Fitting an antibody Fv to a helical site on a tail assembly chaperone

This site on a Mycobacteriaceae tail assembly chaperone poses a mixed chemical problem. Its helices display aliphatic and aromatic side chains among charged ones, so a binder has to cover greasy surface without stranding polar groups. All structures and binding effects here are computed, not measured, and may be mistaken.

Target: MAKTAGRFYEIRKQLGDKPYVLTEDISIPPMPLAAREQWRKISAESVTARYLQSVALADGKKPATVDYTSRVERALIGDQYEACKALFADDARAWDIFITELLEFNKVAGTTSESGDADSEGNDDGDATPA

Starting Fv: VH: EVQLVESGGGLIQPGGSLRLSCAASGLTFSDSPMSWVRQAPGKGLEWVSVIPDPDHIHYADSVKGRFTISRDNSKNTLYLQMNSLRAEDTAVYYCARDNYGLDSWGQGTLVTVSS VL: DIQMTQSPSSLSASVGDRVTITCQASQDILYYLNWYQQKPGKAPKLLIYDASRLQTGVPSRFSGSGSGTDFTFTISSLQPEDIATYYCQQGYELPFTFGQGTRLEIK

In silico complex, binder last:
Amino acid sequence: MAKTAGRFYEIRKQLGDKPYVLTEDISIPPMPLAAREQWRKISAESVTARYLQSVALADGKKPATVDYTSRVERALIGDQYEACKALFADDARAWDIFITELLEFNKVAGTTSESGDADSEGNDDGDATPA
Amino acid sequence: EVQLVESGGGLIQPGGSLRLSCAASGLTFSDSPMSWVRQAPGKGLEWVSVIPDPDHIHYADSVKGRFTISRDNSKNTLYLQMNSLRAEDTAVYYCARDNYGLDSWGQGTLVTVSS
Amino acid sequence: DIQMTQSPSSLSASVGDRVTITCQASQDILYYLNWYQQKPGKAPKLLIYDASRLQTGVPSRFSGSGSGTDFTFTISSLQPEDIATYYCQQGYELPFTFGQGTRLEIK
Repeated sequence: MAKTAGRFYEIRKQLGDKPYVLTEDISIPPMPLAAREQWRKISAESVTARYLQSVALADGKKPATVDYTSRVERALIGDQYEACKALFADDARAWDIFITELLEFNKVAGTTSESGDADSEGNDDGDATPA
Repeated sequence: EVQLVESGGGLIQPGGSLRLSCAASGLTFSDSPMSWVRQAPGKGLEWVSVIPDPDHIHYADSVKGRFTISRDNSKNTLYLQMNSLRAEDTAVYYCARDNYGLDSWGQGTLVTVSS
Repeated sequence: DIQMTQSPSSLSASVGDRVTITCQASQDILYYLNWYQQKPGKAPKLLIYDASRLQTGVPSRFSGSGSGTDFTFTISSLQPEDIATYYCQQGYELPFTFGQGTRLEIK
């Protein structure tokens, strides 16, 4: 076992090292650094593609069809993507809740939760988003 | 945590010019489409301009030819140069970042165009 | 330009009530519809994007639904802090446009 002294190990201990557990058989780890960088890049490309679509429509042209949604979600979920997609196949609302929770789990939500809403009124019920 | 802070608003006579600035932090600014949105006193929101990148700038018809949006990515700053100002340009001007909707807004800066 | 029409223009409700606001687009905008809350003297805040997706950090009492031209925004149980003006906005075709707003007050 490597030595456990230093700030790196203190940070890891604070995080708790728990995956997002979806079912008995499906657990999703926090994104590794490289995956987070890829997720950020694909997400930025997705936003730009939406503007290009908006411009094409304003010009009376057909926009290119590009499925950035699946690319962003694959980067977020990793190896378990197909299993998760199959599990939620019949419930798009549940899928949307899952994606939102996974973003919060990875602390990469599109807006910051800083300021007045950081401690949110509710309880600490991390999984309180089921409808 | 994204923070956007506008500055440069004030009182100006019709025909005058103002330059608004928006200082940004807590985001990868160069990858972010940025917009200006204005709100006349007691009125609703109006999209003014967006700069996703230099090649895809877009303006509302009401400001085309008078307003110029620009950005300096080395300073994380968005600009709006407003020329030939008119009374109907009186509004609070917000800068905003677009990430599946305008998910971050500044506090706004008031521009008043009055004789 | 795509015109966005909200109903009602103003609304009074009691704490605990279910509140519903509708938004109609002048043409099909698929699901590219956002909802914003603006409290007096403050900048708008994004609540719902892509018609039905809740922005991170937004309380679950807020929800959205719809596609095409007809959209609904709902507060399941009104709280005192929900006093605000609410705007819908289409993100489908430039120039992006907002509804005229719905002012929500507590009785």

Numbering is sequential along each chain. Binder residues are marked heavy or light, and the incumbent is the best design so far.

1. The first mutant combines heavy D31E with light S52R and E93R. Heavy Asp31 pairs with target Arg40 and touches Ala44, light Ser52 grazes target Asp96, and light Glu93 rests on target Leu57 and Ala58. The set seems favorable to predicted binding and becomes the incumbent. In a shifted pose, light Arg52 forms a salt bridge with target Asp96, light Arg93 keeps the old packing, and heavy Glu31 loosens its hold. The new charge pair plausibly helps.

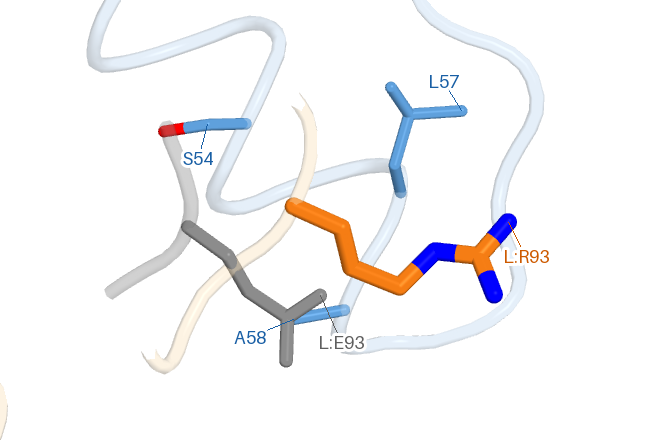
Light E93R beside target Ser54, Leu57 and Ala58, with the old side chain gray, the new one orange and the target blue. Only one of the repeated predictions is pictured each time, with dashes for its possible hydrogen bonds; the text goes by what most predictions agree on, which may be fewer bonds.

2. Heavy P33D comes with light Y32V and Y92W. Heavy Pro33 touches target Val47, light Tyr32 lies against target Arg50 and hydrogen-bonds to Gln53, and light Tyr92 covers target Leu57. If these are introduced, binding is predicted to weaken sharply. No reliable pose emerges, though a carboxylate beside valine and the loss of both tyrosines are reasonable suspects.

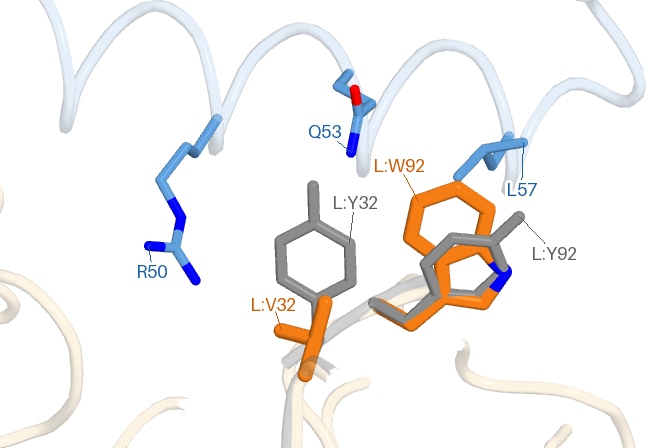
Light Y92W and Y32V overlaid on the incumbent's pose, with target Arg50, Gln53 and Leu57.

3. Heavy T28F and E31Y replace residues that skim target Arg40, while light Y32N removes the ring contacting target Arg50 and Gln53. Assuming the binder acquires all three, the modelled complex is far less stable. Its geometry is uncertain, but losing light Tyr32 is a liability it may share with mutant 2.

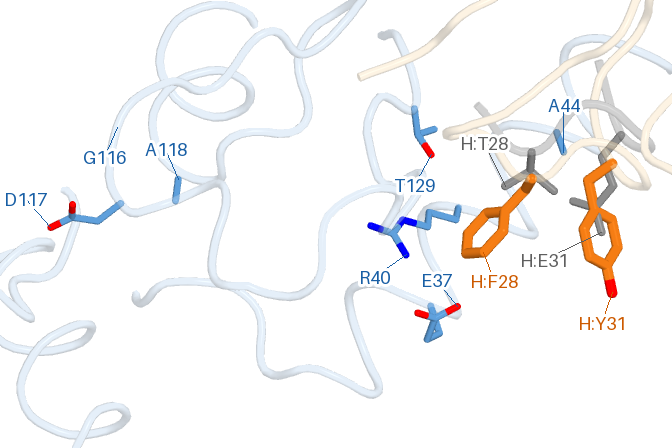
Heavy T28F and E31Y near target Glu37, Arg40 and Ala44.

4. Heavy P33L and N99S both change neighbors of target Val47, which the proline packs against and the asparagine only brushes. Incorporating them boosts predicted affinity, and both are kept. The pose adjusts, with heavy Leu33 spanning target Val47 and Tyr51 while heavy Ser99 stays marginal. Better hydrophobic coverage by leucine is the likely explanation, although the two are not separated.

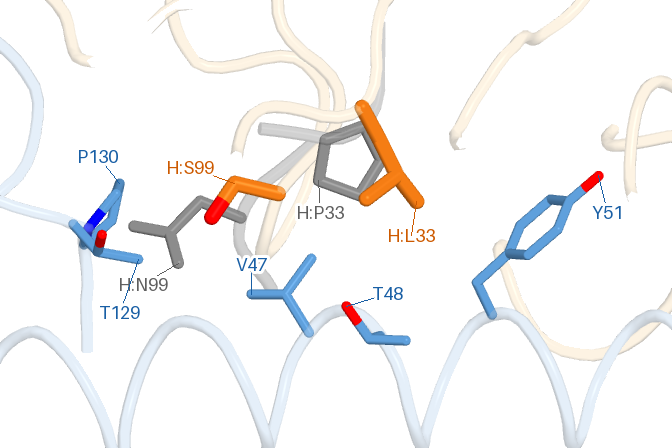
Heavy P33L and N99S near target Val47, Thr48 and Tyr51.

5. Next are heavy G26P, which has no steady target partner, and light D50L and Y92R. Light Asp50 pairs with target Arg50, and light Tyr92 covers target Leu57. Placed in the incumbent, these appear strongly unfavorable to predicted binding. Without a dependable pose, I can only suspect the missing carboxylate, the missing ring or backbone strain from proline.

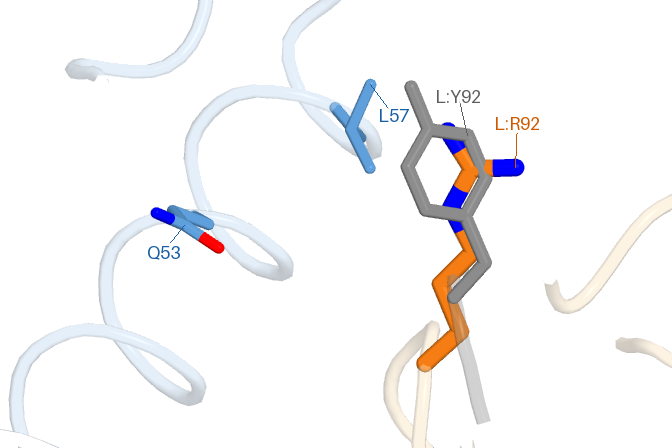
Light Y92R with target Gln53 and Leu57.

6. Light R52P, Y92M and L94M alter, respectively, the bridge to target Asp96, the contact with target Leu57, and packing against target Tyr51, Ser54 and Val55. If they go in, binding is expected to weaken greatly. The binder cannot be placed confidently. Proline cannot supply the charge, and flexible methionines may fit less snugly than the residues they replace.

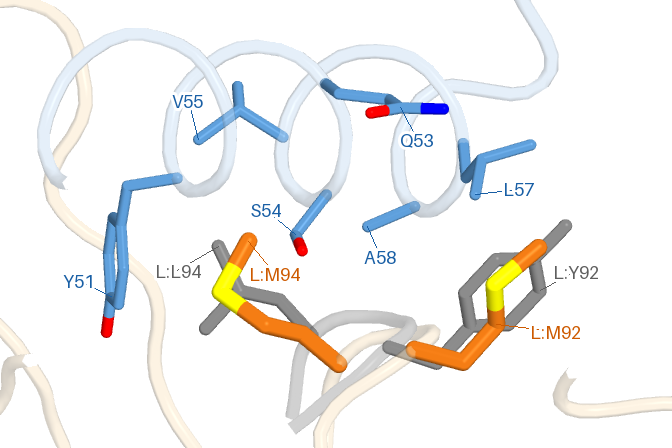
Light L94M and Y92M near target Tyr51, Ser54, Val55 and Leu57.

7. Heavy V50D and S99G accompany light R53S. Heavy Val50 meets target Tyr51, heavy Ser99 grazes target Val47, and light Arg53 bridges to target Glu73 and Asp96. With these substitutions, the computed complex is less stable. Light Ser53 has no steady contact, and the shifted pose loses the bridges from heavy Glu31 and light Arg52, despite new backbone hydrogen bonds to target Ser54. Heavy Asp50 now presses a charge against the target's aromatic ring, probably at a desolvation cost.

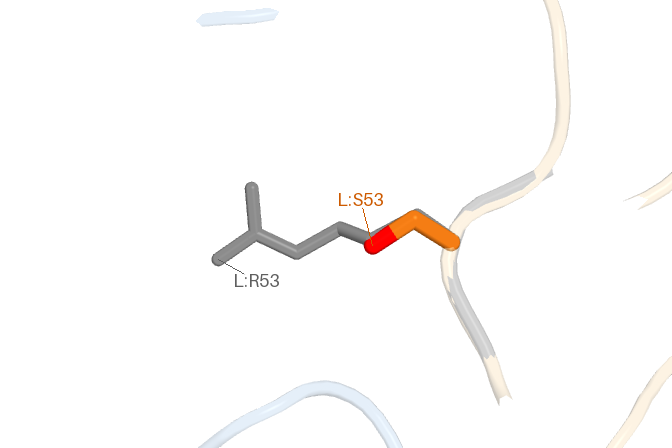
Light R53S, with the incumbent overlaid on the mutant's pose and no target residue near enough to draw.

8. Heavy P52L changes a contact with target Tyr51, light R53K the bridges to target Glu73 and Asp96, and light F96N a contact with target Ser54. Incorporating them raises predicted affinity, giving a new incumbent. As the pose shifts, heavy Leu52 and His56 pack against target Tyr51 while light Leu94 leaves it. Light Lys53 only grazes target Asp96, and light Asn96 disengages. Repacking around the tyrosine may outweigh these losses, but the contacts do not clearly explain the gain.

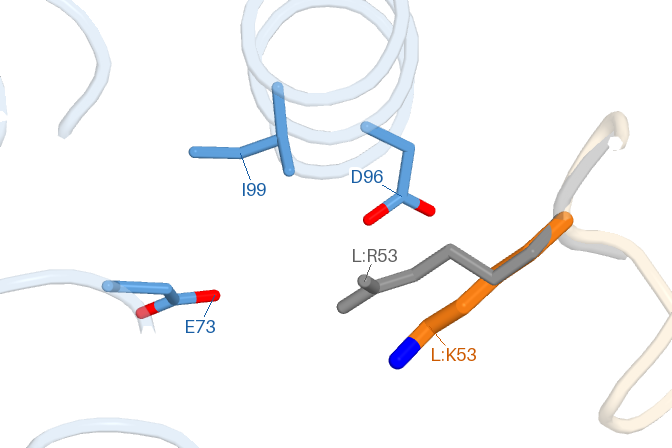
Light R53K with target Glu73, Asp96 and Ile99.

9. Heavy V50Q and S99F alter neighbors of target Tyr51 and Val47, respectively, and light Q55R changes a residue with no steady contact. Together they seem unfavorable to modelled binding. Heavy Gln50 still meets target Tyr51, heavy Phe99 reaches target Ser43 and Val47, and light Arg55 finds no partner. As in mutant 7, a polar group may suit the ring less than valine does.

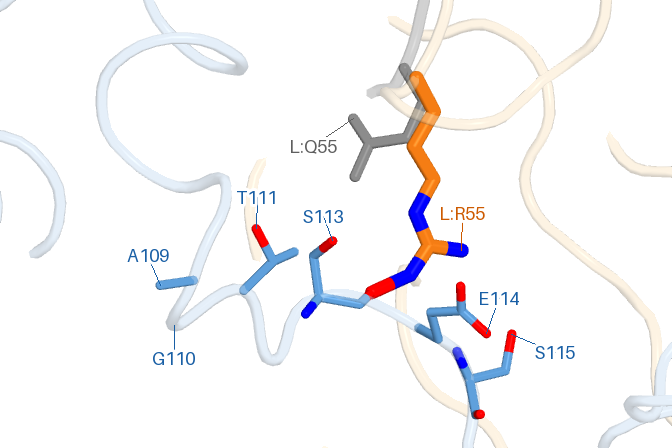
Light Q55R near target Ala109, Gly110 and Glu114.

10. Heavy E31I and H58I join light D50M. Heavy Glu31 brushes target Ala44, heavy His58 hydrogen-bonds to target Tyr51 and touches Val55, and light Asp50 pairs with target Arg50. If these are introduced, predicted binding falls steeply. No trustworthy pose results, but nonpolar replacements can reproduce neither the side-chain hydrogen bond nor the salt bridge, which may explain the drop.

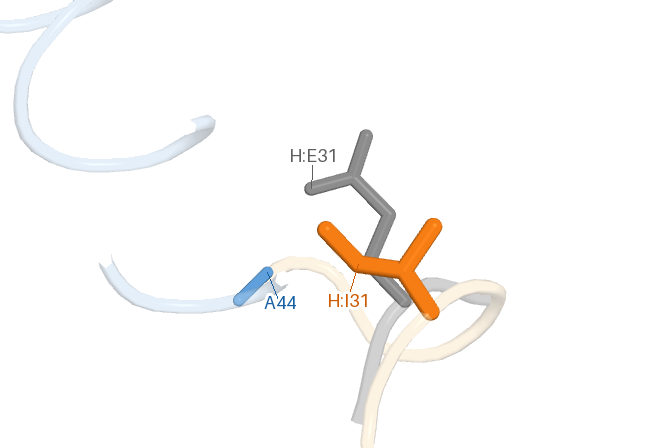
Heavy E31I overlaid on the incumbent's pose, beside target Ala44.

11. Heavy H56Y and H58F replace two histidines that hydrogen-bond with target Tyr51, the first through backbone. Assuming the binder acquires both, the complex is predicted to be much less stable, with no well-defined pose. Larger rings may crowd the site, and phenylalanine lacks histidine's hydrogen-bonding nitrogens.

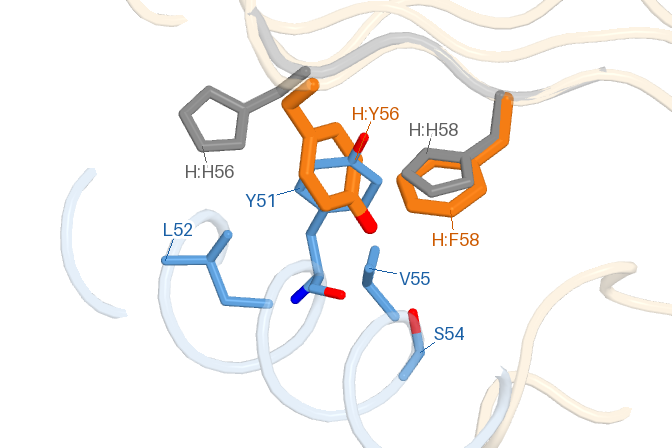
Heavy H56Y and H58F overlaid on the incumbent's pose, with target Tyr51, Leu52, Ser54 and Val55.

12. Heavy T28S, I57M and R97K change residues that just reach target Arg40, Tyr51 and Gly110, respectively. Incorporating them leaves predicted affinity about the same, so the incumbent stays. The first two remain glancing contacts, heavy Lys97 has none, and heavy His56 loses its backbone hydrogen bond. Conservative changes at marginal contacts probably cost little.

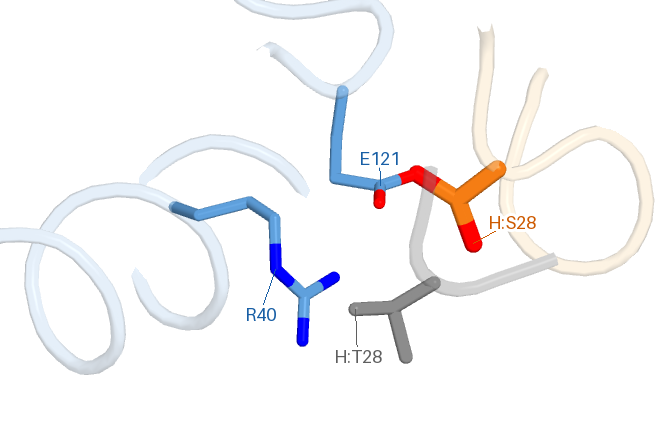
Heavy T28S with target Arg40 and Glu121.

13. Heavy E31W and S99M enlarge residues that skim target Ala44 and Val47. In the incumbent, the pair looks unfavorable to predicted binding. Heavy Trp31 now packs against target Arg40 and Ala44, and heavy Met99 against target Val47. Those added contacts do not explain the decline, though removing an acid near arginine or shifting the pose might.

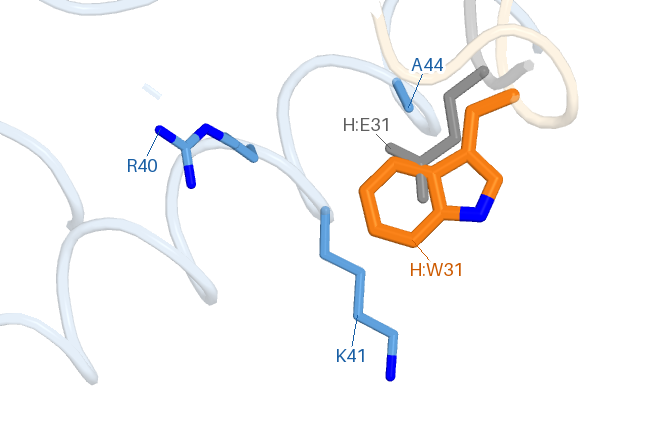
Heavy E31W with target Arg40, Lys41 and Ala44.

14. Heavy L52I moves a branch point beside target Tyr51, and light Y92F removes a hydroxyl from the ring on target Leu57. If both are introduced, binding is expected to weaken severely. Both contacts survive in a shifted pose, with light Phe92 gaining a backbone hydrogen bond to target Ser54 and heavy His56 losing its own to target Tyr51. These modest changes leave so large a drop unexplained.

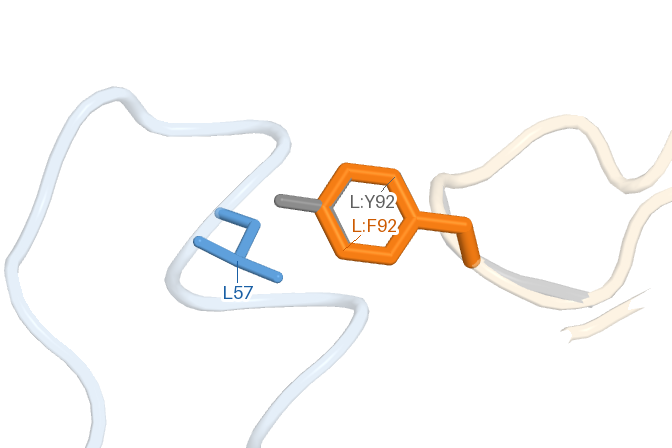
Light Y92F beside target Leu57, with the incumbent overlaid on the mutant's pose.

15. Heavy L33F and I57Q come with light Y31W. Heavy Leu33 covers target Val47 and Tyr51, heavy Ile57 grazes that tyrosine, and light Tyr31 grazes target Arg50. With all three, the modelled complex is about as stable as before, and the incumbent stays. Heavy Phe33 adds target Thr48, heavy Gln57 makes a backbone hydrogen bond to target Tyr51, and light Trp31 reaches target Thr65 and Asp67. However, target Tyr51 loses packing from heavy Leu52 and hydrogen bonds from heavy His56 and His58, so gains and losses may cancel.

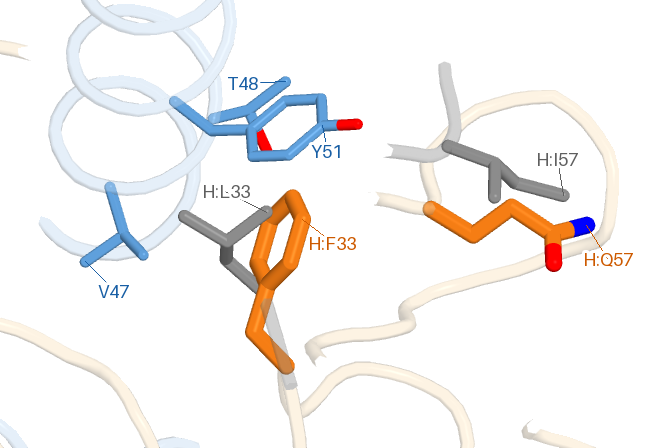
Heavy L33F and I57Q with target Val47, Thr48 and Tyr51.

The best design is mutant 8, carrying heavy D31E, P33L, P52L and N99S with light S52R, R53K, E93R and F96N. It is predicted to bind far better than the starting Fv, with moderate confidence in the interface.

Final Fv: VH: EVQLVESGGGLIQPGGSLRLSCAASGLTFSESLMSWVRQAPGKGLEWVSVILDPDHIHYADSVKGRFTISRDNSKNTLYLQMNSLRAEDTAVYYCARDSYGLDSWGQGTLVTVSS VL: DIQMTQSPSSLSASVGDRVTITCQASQDILYYLNWYQQKPGKAPKLLIYDARKLQTGVPSRFSGSGSGTDFTFTISSLQPEDIATYYCQQGYRLPNTFGQGTRLEIK

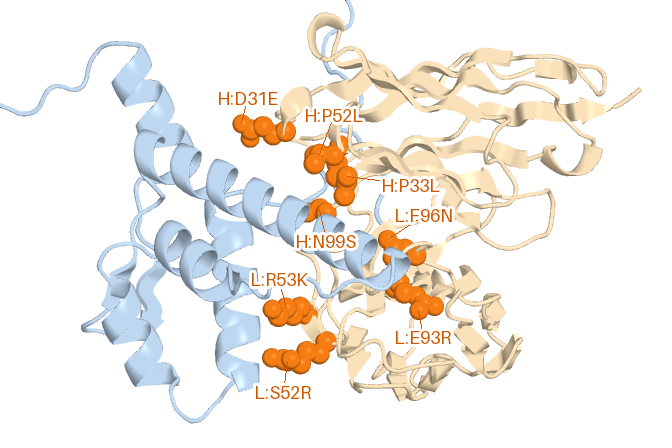
The final complex, with the target pale blue, the binder pale orange and side chains that differ from the start as orange spheres.

The predictions favor surrounding target Tyr51 with aliphatic side chains at heavy 33, 50 and 52 and histidines at heavy 56 and 58. They favor an acid at light 50 for target Arg50 and an arginine at light 52 for target Asp96. Light Tyr32 and heavy Tyr100 pack against target Arg50 while hydrogen-bonding to target Gln53 and Ser46, respectively. Light Tyr92, Arg93 and Leu94 cover the target helix from Ser54 to Ala58.

Because substitutions always come in groups, individual assignments remain inferences. The predictions argue against polar residues at heavy 50, bulky hydrophobes at heavy 31 and 99, and replacing heavy His58 or light Tyr32, Asp50 or Tyr92.